Designing a nanobody against a Herbaspirillum response regulator

A leucine sits on a helix at the middle of this site, with acidic side chains to one side and basic ones to the other. It belongs to the target, a sequence from a Herbaspirillum response regulator with CheY-like receiver, AAA-type ATPase and DNA-binding domains, and the sequence may cover just one domain. The binder is a nanobody of 119 residues.

Target sequence: MTASDPVILIIEDDEGLRMLARRRLEKRGYKVDSAGSIVQARSMVRDGGFDLLVIDYQLDDNMSGLDFYNELREEGVHIPAVMCSGFSDEWHVNEALRCGIAHVLPKTQDYLDELPDLVRLVLEQQAGTD

Starting nanobody: EVQLLESGGGLVQPGGSLRLSCAASGRTSNILFEAWFRQAPGKERELVSEISRGGSTYYADSVKGRFTISRDNSKNTLYLQMNSLKPEDTAVYYCNAFVQEQLTLRSYWGQGTLVTVSS

The two are predicted to dock like this:
């Protein structure tokens, strides 16, 4: 991991959280872009170059983050994803994992502190397994 | 459910100082961390500083060493001490609080206070 830095896309409609999440990942050395809507995120993903998505489950576009992830998969886009969500119940978490989301991170007081380590874990899993 | 009111902005000469305040009211016990953002004319809003409930702080490189964020929990008030002000610090400054609501985080914003650094 020394010659190139992974590029992370954060998809989060809350401007404050989007900016702070970006800061936390950048502090760990990642290259980070962000999108405030699914429309913006779709355009950015089509331009390419992302190694991992951080997707908020609850977005303003009347489409969940999981729905967007599934749309990307149906179009042949296979970027690993961490889903961030208000923790609700086991069924919603299990559904995201069943659809191929690598990890679900609850948006609690520890969210911004835990996110960079989880991103590292997911990226290492991608690099270490074929 | 959280209301934020900024104050302390104004006109100041380069090299001067200002102290911004942000009074929080409502359900303030659920605030997890707070931040100052700013937006200069024609620019996007940017993070200036943040402070967590535990007291950890962050400063943007452009203000590090000149600005100090602090909180008075007895008054539910966030402060930004701004020293050695430069013309590029001219902006509307916004207070932002991140509140745990049930199973999610939600941010609340103040109306902003204008800081102008000009001779």
């Amino acid at each position: 991991m020394t010659a190139s830095d992974p590029v992370i896309l954060i998809i989060e409609d809350d401007e404050g959280l989007r900016m702070l999440a970006r800061r936390r990942l950048e502090k760990r050395g990642y290259k980070v872009d962000s999108a405030g809507s699914i429309v913006q995120a779709r355009s950015m993903v089509r331009d390419g170059g992302f190694d991992l998505l951080v997707i908020d489950y609850q977005l303003d576009d009347n489409m969940s983050g999981l729905d967007f992830y599934n749309e990307l998969r149906e179009e042949g886009v296979h970027i690993p994803a961490v889903m961030c969500s208000g923790f609700s119940d086991e069924w919603h978490v299990n559904e995201a994992l069943r659809c191929g989301i690598a990890h679900v991170l609850p948006k609690t007081q520890d969210y911004l502190d835990e996110l960079p380590d989880l991103v590292r874990l997911v990226l290492e899993q991608q690099a270490g397994t074929d | 459910e959280v209301q934020l009111l900024e104050s302390g902005g104004g006109l100041v000469q380069p090299g001067g100082s200002l102290r911004l305040s942000c009074a929080a009211s409502g359900r303030t016990s659920n605030i997890l961390f707070e931040a100052w953002f700013r937006q200069a004319p024609g620019k996007e809003r940017e993070l200036v500083s943040e402070i967590s409930r535990g007291g950890s702080t962050y400063y943007a490189d452009s203000v590090k060493g000149r600005f100090t964020i602090s909180r008075d929990n007895s008054k539910n008030t966030l402060y930004l001490q701004m020293n050695s002000l430069k013309p590029e610090d001219t902006a509307v400054y916004y207070c932002n609080a991140f509140v745990q609501e049930q199973l999610t985080l939600r941010s609340y914003w103040g109306q902003g206070t204008l800081v102008t650094v000009s001779s």

Residues are numbered sequentially along each chain, without an antibody numbering scheme. The central leucine is the target's L20, near G16 and L17. D14 and E15 form the acidic side, and R23, R24 and K27 the basic side. A stretch from K107 to L112 and a loop carrying G86 and F87 lie alongside.

Every structure and outcome here comes from computation, and none from an assay. Each trial mutates the baseline, the best design so far, and is compared with it. All mutations are in the binder.

1. How does the L105V variant bind compared with the baseline? It is predicted to bind about as well. In CDR3, the binder's L105 lies against the target's L17 and K107, and valine keeps both contacts despite being a carbon shorter. A smaller hydrophobic side chain seems enough for this spot. With nothing gained, L105 stays.

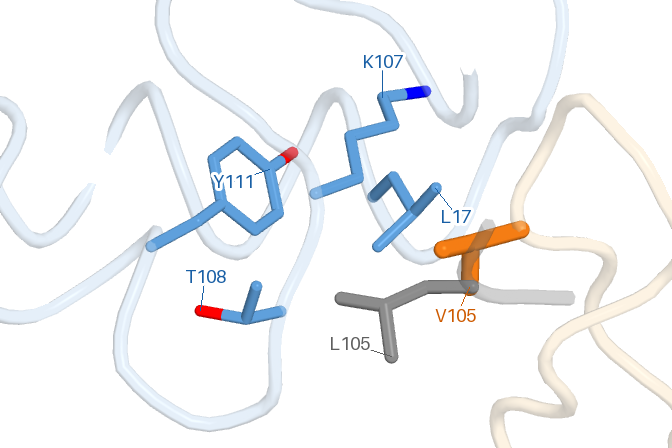
L105V is shown near the target's L17, K107, T108 and Y111, with the old side chain gray, the new one orange and the target's residues blue. The close-ups each come from a single predicted structure, whose polar contacts are dashed; some don't hold up in repeat predictions, and the text doesn't count them.

2. Does the T104L variant bind less or more avidly than the baseline? Less avidly, by prediction. The binder's T104, also in CDR3, only grazes the target's Q58, G86 and K107. With leucine there, the complex cannot be modelled with confidence, so there are no new contacts to read. A larger, nonpolar side chain may fit poorly in this partly polar corner. The mutation is dropped.

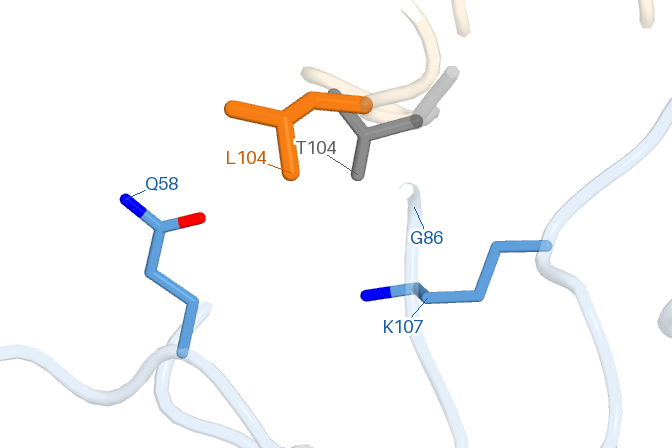
T104L is shown with the target's Q58, G86 and K107.

3. What is the expected outcome of F98I? Binding is likely much improved. The binder's CDR3 residue F98 rests on the target's G16, L17 and L20, and isoleucine touches the same residues, so the contacts alone do not explain the gain. One inference is that a compact, branched side chain fits this hydrophobic patch better than a broad ring. F98I enters the baseline.

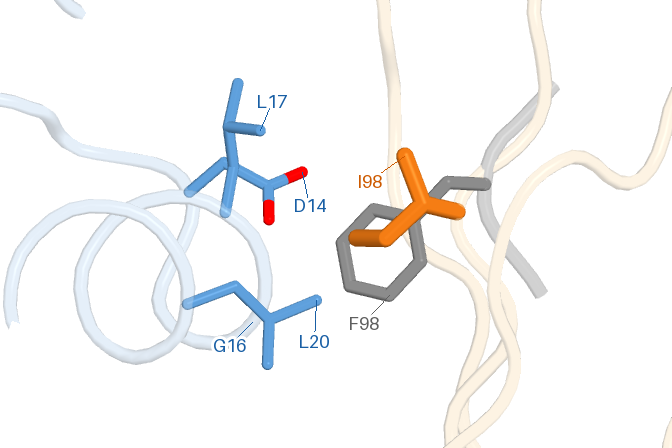
F98I is shown with the target's D14, G16, L17 and L20.

4. Is binding enhanced by L32M, E50T, L105Y and S107L together? No, it is predicted to be greatly diminished. In the baseline, the binder's L32 in CDR1 touches the target's Q109, and E50 in CDR2 lies on L20 and forms salt bridges with R23 and R24. The binder's L105 meets L17, K107 and Y111, while S107 hydrogen-bonds to D14. The variant has no reliable placement on the target. Threonine gives up a charge and leucine a hydroxyl, either of which could matter, but the causes cannot be separated. None of the four is kept.

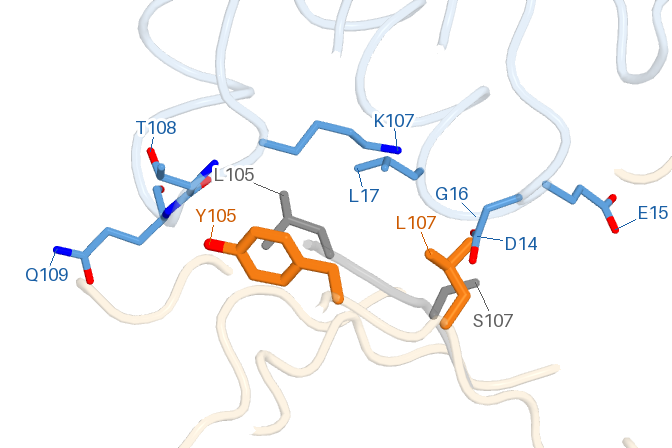
L105Y and S107L are shown on the earlier design's pose, near the target's D14, L17, K107 and Q109.

5. Does the combination of L32P, L105P, R106S and S107Y compromise binding? Yes, severely, according to the prediction. The binder's L32 had touched the target's Q109, L105 had covered L17, K107 and Y111, R106 had brushed D14, and S107 had hydrogen-bonded to it. No trustworthy complex emerges to show what replaces these contacts. Proline could distort CDR3, and tyrosine is much larger than serine, but neither is tested alone. The baseline stands.

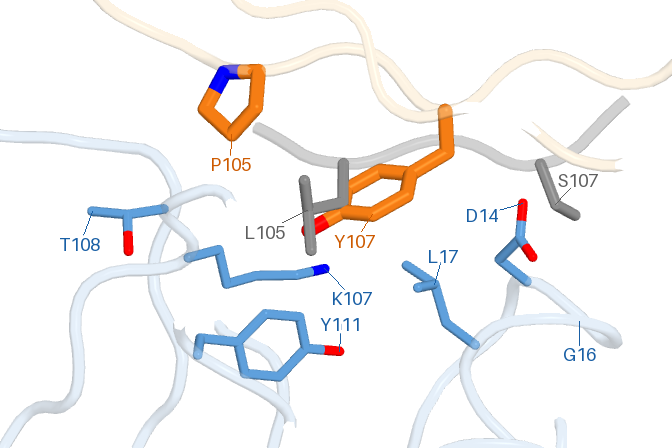
S107Y and L105P are shown near the target's D14, L17, K107 and Y111.

6. How does the Y58D variant compare with the baseline? It is predicted to bind more tightly. In CDR2, the binder's Y58 leans on the target's R23, whereas aspartate forms salt bridges with R23 and K27 and also packs against K27. The backbone of the binder's Y59 gains a hydrogen bond to R23, and E50 loses its salt bridge to that arginine. A negative charge facing this basic end of the helix plausibly outweighs the loss. Y58D is carried forward.

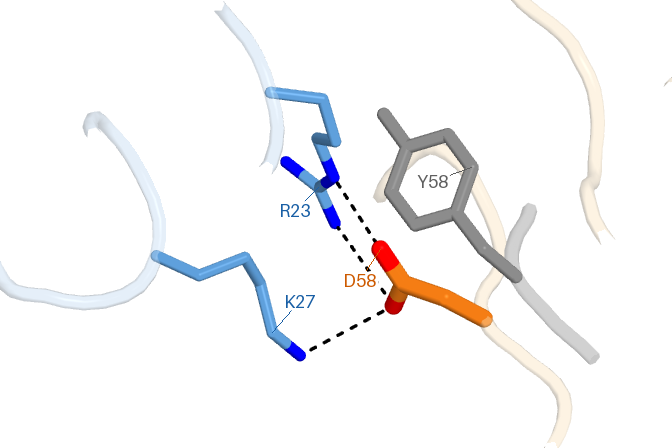
Y58D is shown with the target's R23 and K27.

7. With F33W, D58E, I98D and L103F, is binding less or more avid? Far less avid, as computed. The baseline sets the binder's F33 on the target's L112, D58 against R23 and K27, I98 on G16, L17 and L20, and L103 on F87. The variant's position is too uncertain to read. I98D is a natural suspect, since it brings a charge to a hydrophobic patch near the acidic D14, but the other three all add bulk and could share the cost. All four are discarded.

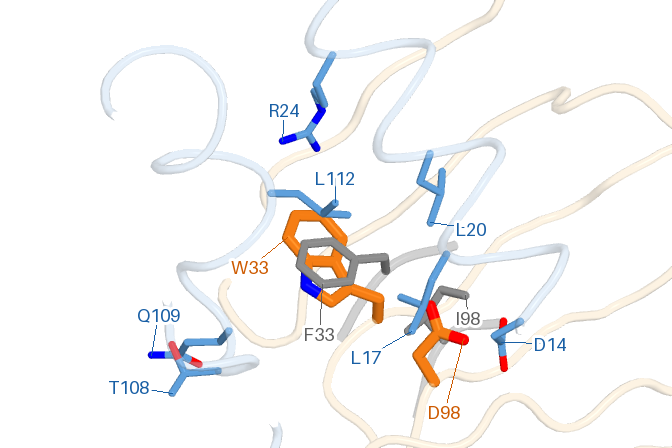
F33W and I98D are shown near the target's D14, L17, L20 and L112.

8. What should we expect from S107N? Binding is likely to be heavily impaired. The binder's S107, in CDR3, hydrogen-bonds to the target's D14 through both backbone and side chain. Asparagine can also make hydrogen bonds, yet this change alone leaves no dependable model of the complex. The site probably needs serine's small size and short reach, which also fits the leucine and tyrosine variants in trials 4 and 5. S107 is retained.

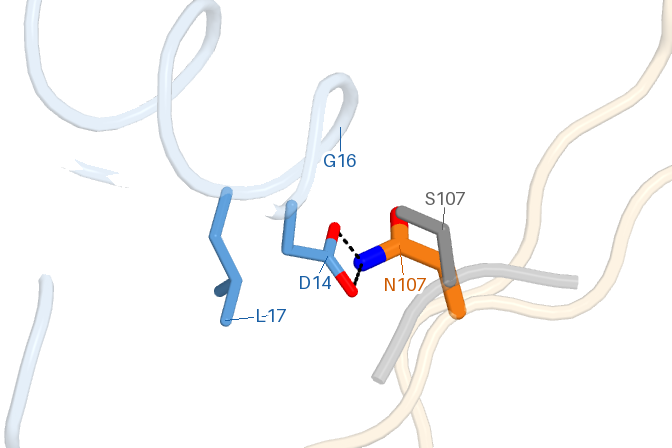
S107N is shown with the target's D14, G16 and L17.

9. Do E50D, Y59E, I98R and R106N enhance binding? No, predicted binding falls sharply. The binder's D50 keeps the contacts with the target's L20 and R24, and E59 keeps the backbone bond to R23. Its R98 leaves G16 and L20, stays on L17 and forms a salt bridge with D14, but comes close to the like charge of the target's K107. N106 loses the faint touch on D14, while the binder's L105 slips off L17 and W109 off E15. A new salt bridge may be poor payment for disturbed hydrophobic packing, though I98R is not isolated. The baseline is unchanged.

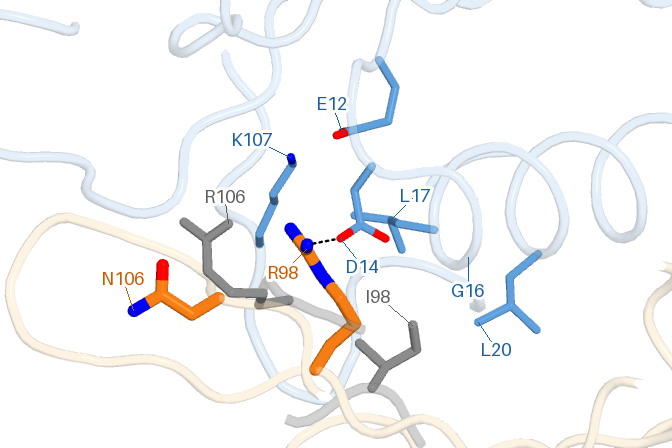
I98R and R106N are shown near the target's D14, L17, L20 and K107.

10. Do L32P, F33V, Y59E and T104G compromise binding? They don't; they are predicted to strengthen it. The binder's P32 still touches the target's Q109, and V33 reaches L20 as well as L112. Its E59 keeps the backbone bond to R23, and G104 skims G86 as well as K107. Elsewhere, the binder's S52 gains a hydrogen bond to R24, and Q100 packs on T108 and bonds to the backbone of Q109, although I98 loses G16. Smaller residues may let the loops settle closer, but no single mutation can take the credit. L32P and Y59E appeared in trials 5 and 9, a reminder that a group's result does not judge each member. All four join the baseline.

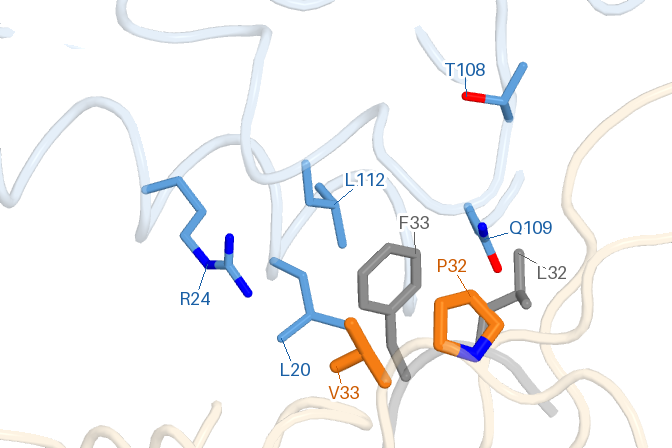
F33V and L32P are shown near the target's L20, R24, Q109 and L112.

11. How does a variant with E50Q, S52T, N96V and Q100N bind? Much as the baseline does, in the prediction. The binder's Q50 stays on the target's L20 and trades the R24 salt bridge for a hydrogen bond, while T52 loses its bond to R24. In CDR3, V96 gives up light contact with G16 and L20, and N100 keeps only its packing on Q109. The binder's V33 leaves L20, but F37 gains L20, D58 packs on R23 and L105 reaches T108. These gains may offset the losses, and the charge at position 50 appears dispensable in this setting. The set is not adopted.

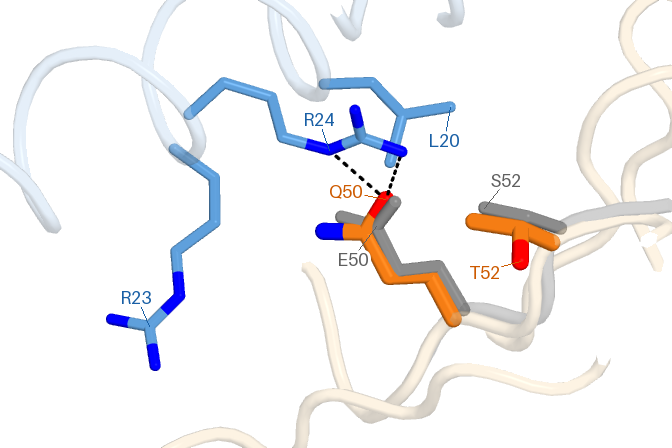
E50Q and S52T are shown with the target's L20, R23 and R24.

12. Is the Q100H variant less or more avid than the baseline? It is predicted to be about equally avid. Like the binder's Q100, histidine packs on the target's T108 and Q109, but it lacks the hydrogen bond to the Q109 backbone. Together with trial 11, this suggests that the bond is not essential. Q100 remains.

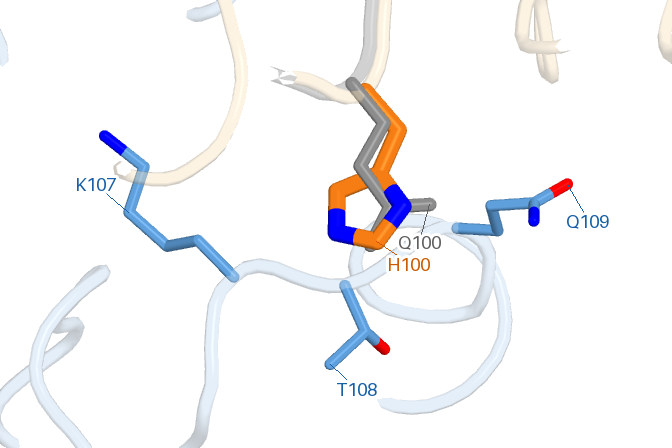
Q100H is shown with the target's K107, T108 and Q109.

13. What is the expected result of E50M, R53N, E59Y and L105Y? Binding is likely far weaker. The binder's M50 keeps the target's L20 but loses the R24 salt bridge, N53 loses the hydrogen bond to Q109, and Y59 keeps the backbone bond to R23. Its Y105 holds L17, K107 and Y111 and adds packing and hydrogen bonds to the backbone of T108 and Q109. The binder's D58 gains packing on R23, but V33 leaves L20 and L112, and S52 lets go of R24. The extra contacts of the tyrosine seemingly cannot make up for losses across CDR1 and CDR2. Nothing is carried forward.

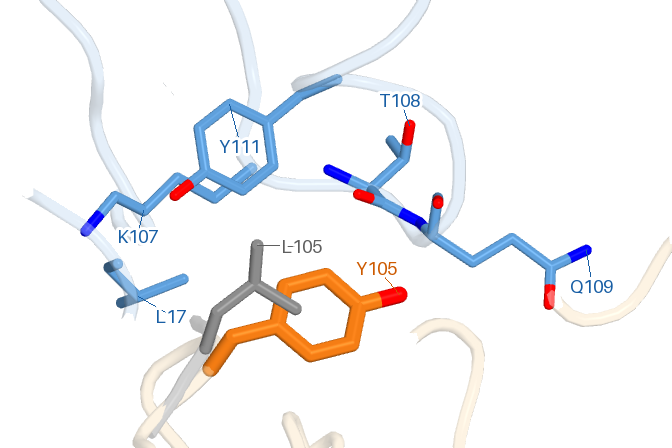
L105Y is shown with the target's L17, K107, T108, Q109 and Y111.

14. Does N96L enhance binding? No, predicted binding is essentially unaltered. The binder's N96 just brushes the target's G16 and L20, whereas leucine packs against L20. The binder's framework residue F37 also gains L20, while V33 loses it. Contact with L20 seems to be redistributed with little net benefit, and N96 stays.

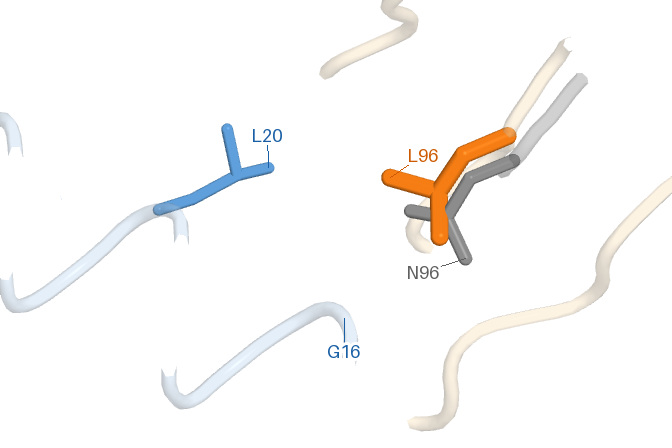
N96L is shown with the target's G16 and L20.

15. Is binding compromised by E50I, S52V, N96R and L103F? Yes, the predicted loss is large. In the baseline, the binder's E50 meets the target's L20 and R24, S52 hydrogen-bonds to R24, N96 grazes G16 and L20, and L103 rests on F87. The variant cannot be placed with confidence. It removes polar partners of R24, puts a positive charge near L20 and enlarges the side chain facing F87, and any of these could contribute. The mutations are set aside.

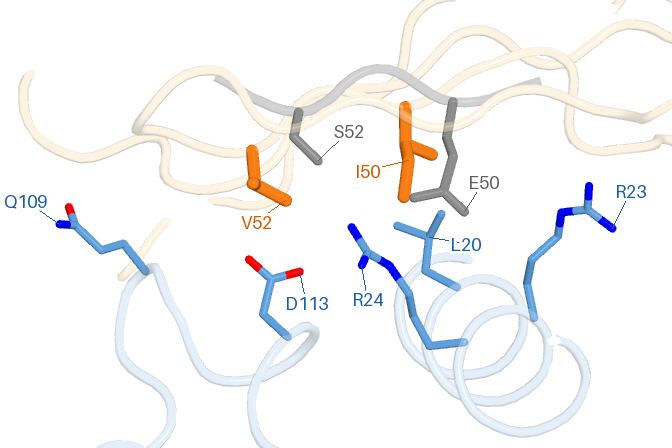
E50I and S52V are shown near the target's L20, R23, R24 and Q109.

The best design overall is the one from trial 10, carrying L32P, F33V, Y58D, Y59E, F98I and T104G. It is predicted to bind far better than the start, and its interface is modelled with confidence.

Final nanobody: EVQLLESGGGLVQPGGSLRLSCAASGRTSNIPVEAWFRQAPGKERELVSEISRGGSTDEADSVKGRFTISRDNSKNTLYLQMNSLKPEDTAVYYCNAIVQEQLGLRSYWGQGTLVTVSS

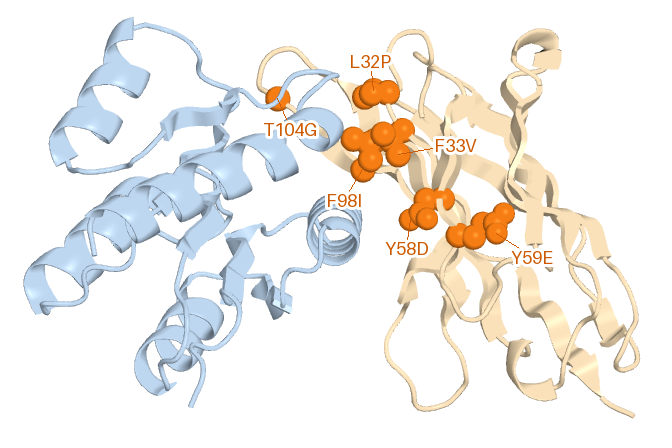
The whole final complex is shown with the target pale blue, the binder pale orange and the side chains that differ from the start as orange spheres.

For this target, the predictions favor compact hydrophobic side chains over L17 and L20, above all isoleucine at binder position 98, with leucine or valine at 105. On the acidic side, they favor serine at 107 facing the target's D14, while the binder's untested R45 pairs with E15. On the basic side, they favor aspartate at 58 facing R23 and K27, and probably a polar partner for R24 at 50. The binder's P32, V33, E59 and G104 are supported only as a group, and positions 96 and 100 tolerate some change.

The predictions argue against a larger side chain at binder position 107 and against leucine at 104. Less certainly, since these changes come only in combinations, they discourage a charge at 98, aromatic bulk at 103 or 105, and nonpolar replacements that leave the target's R24 without partners.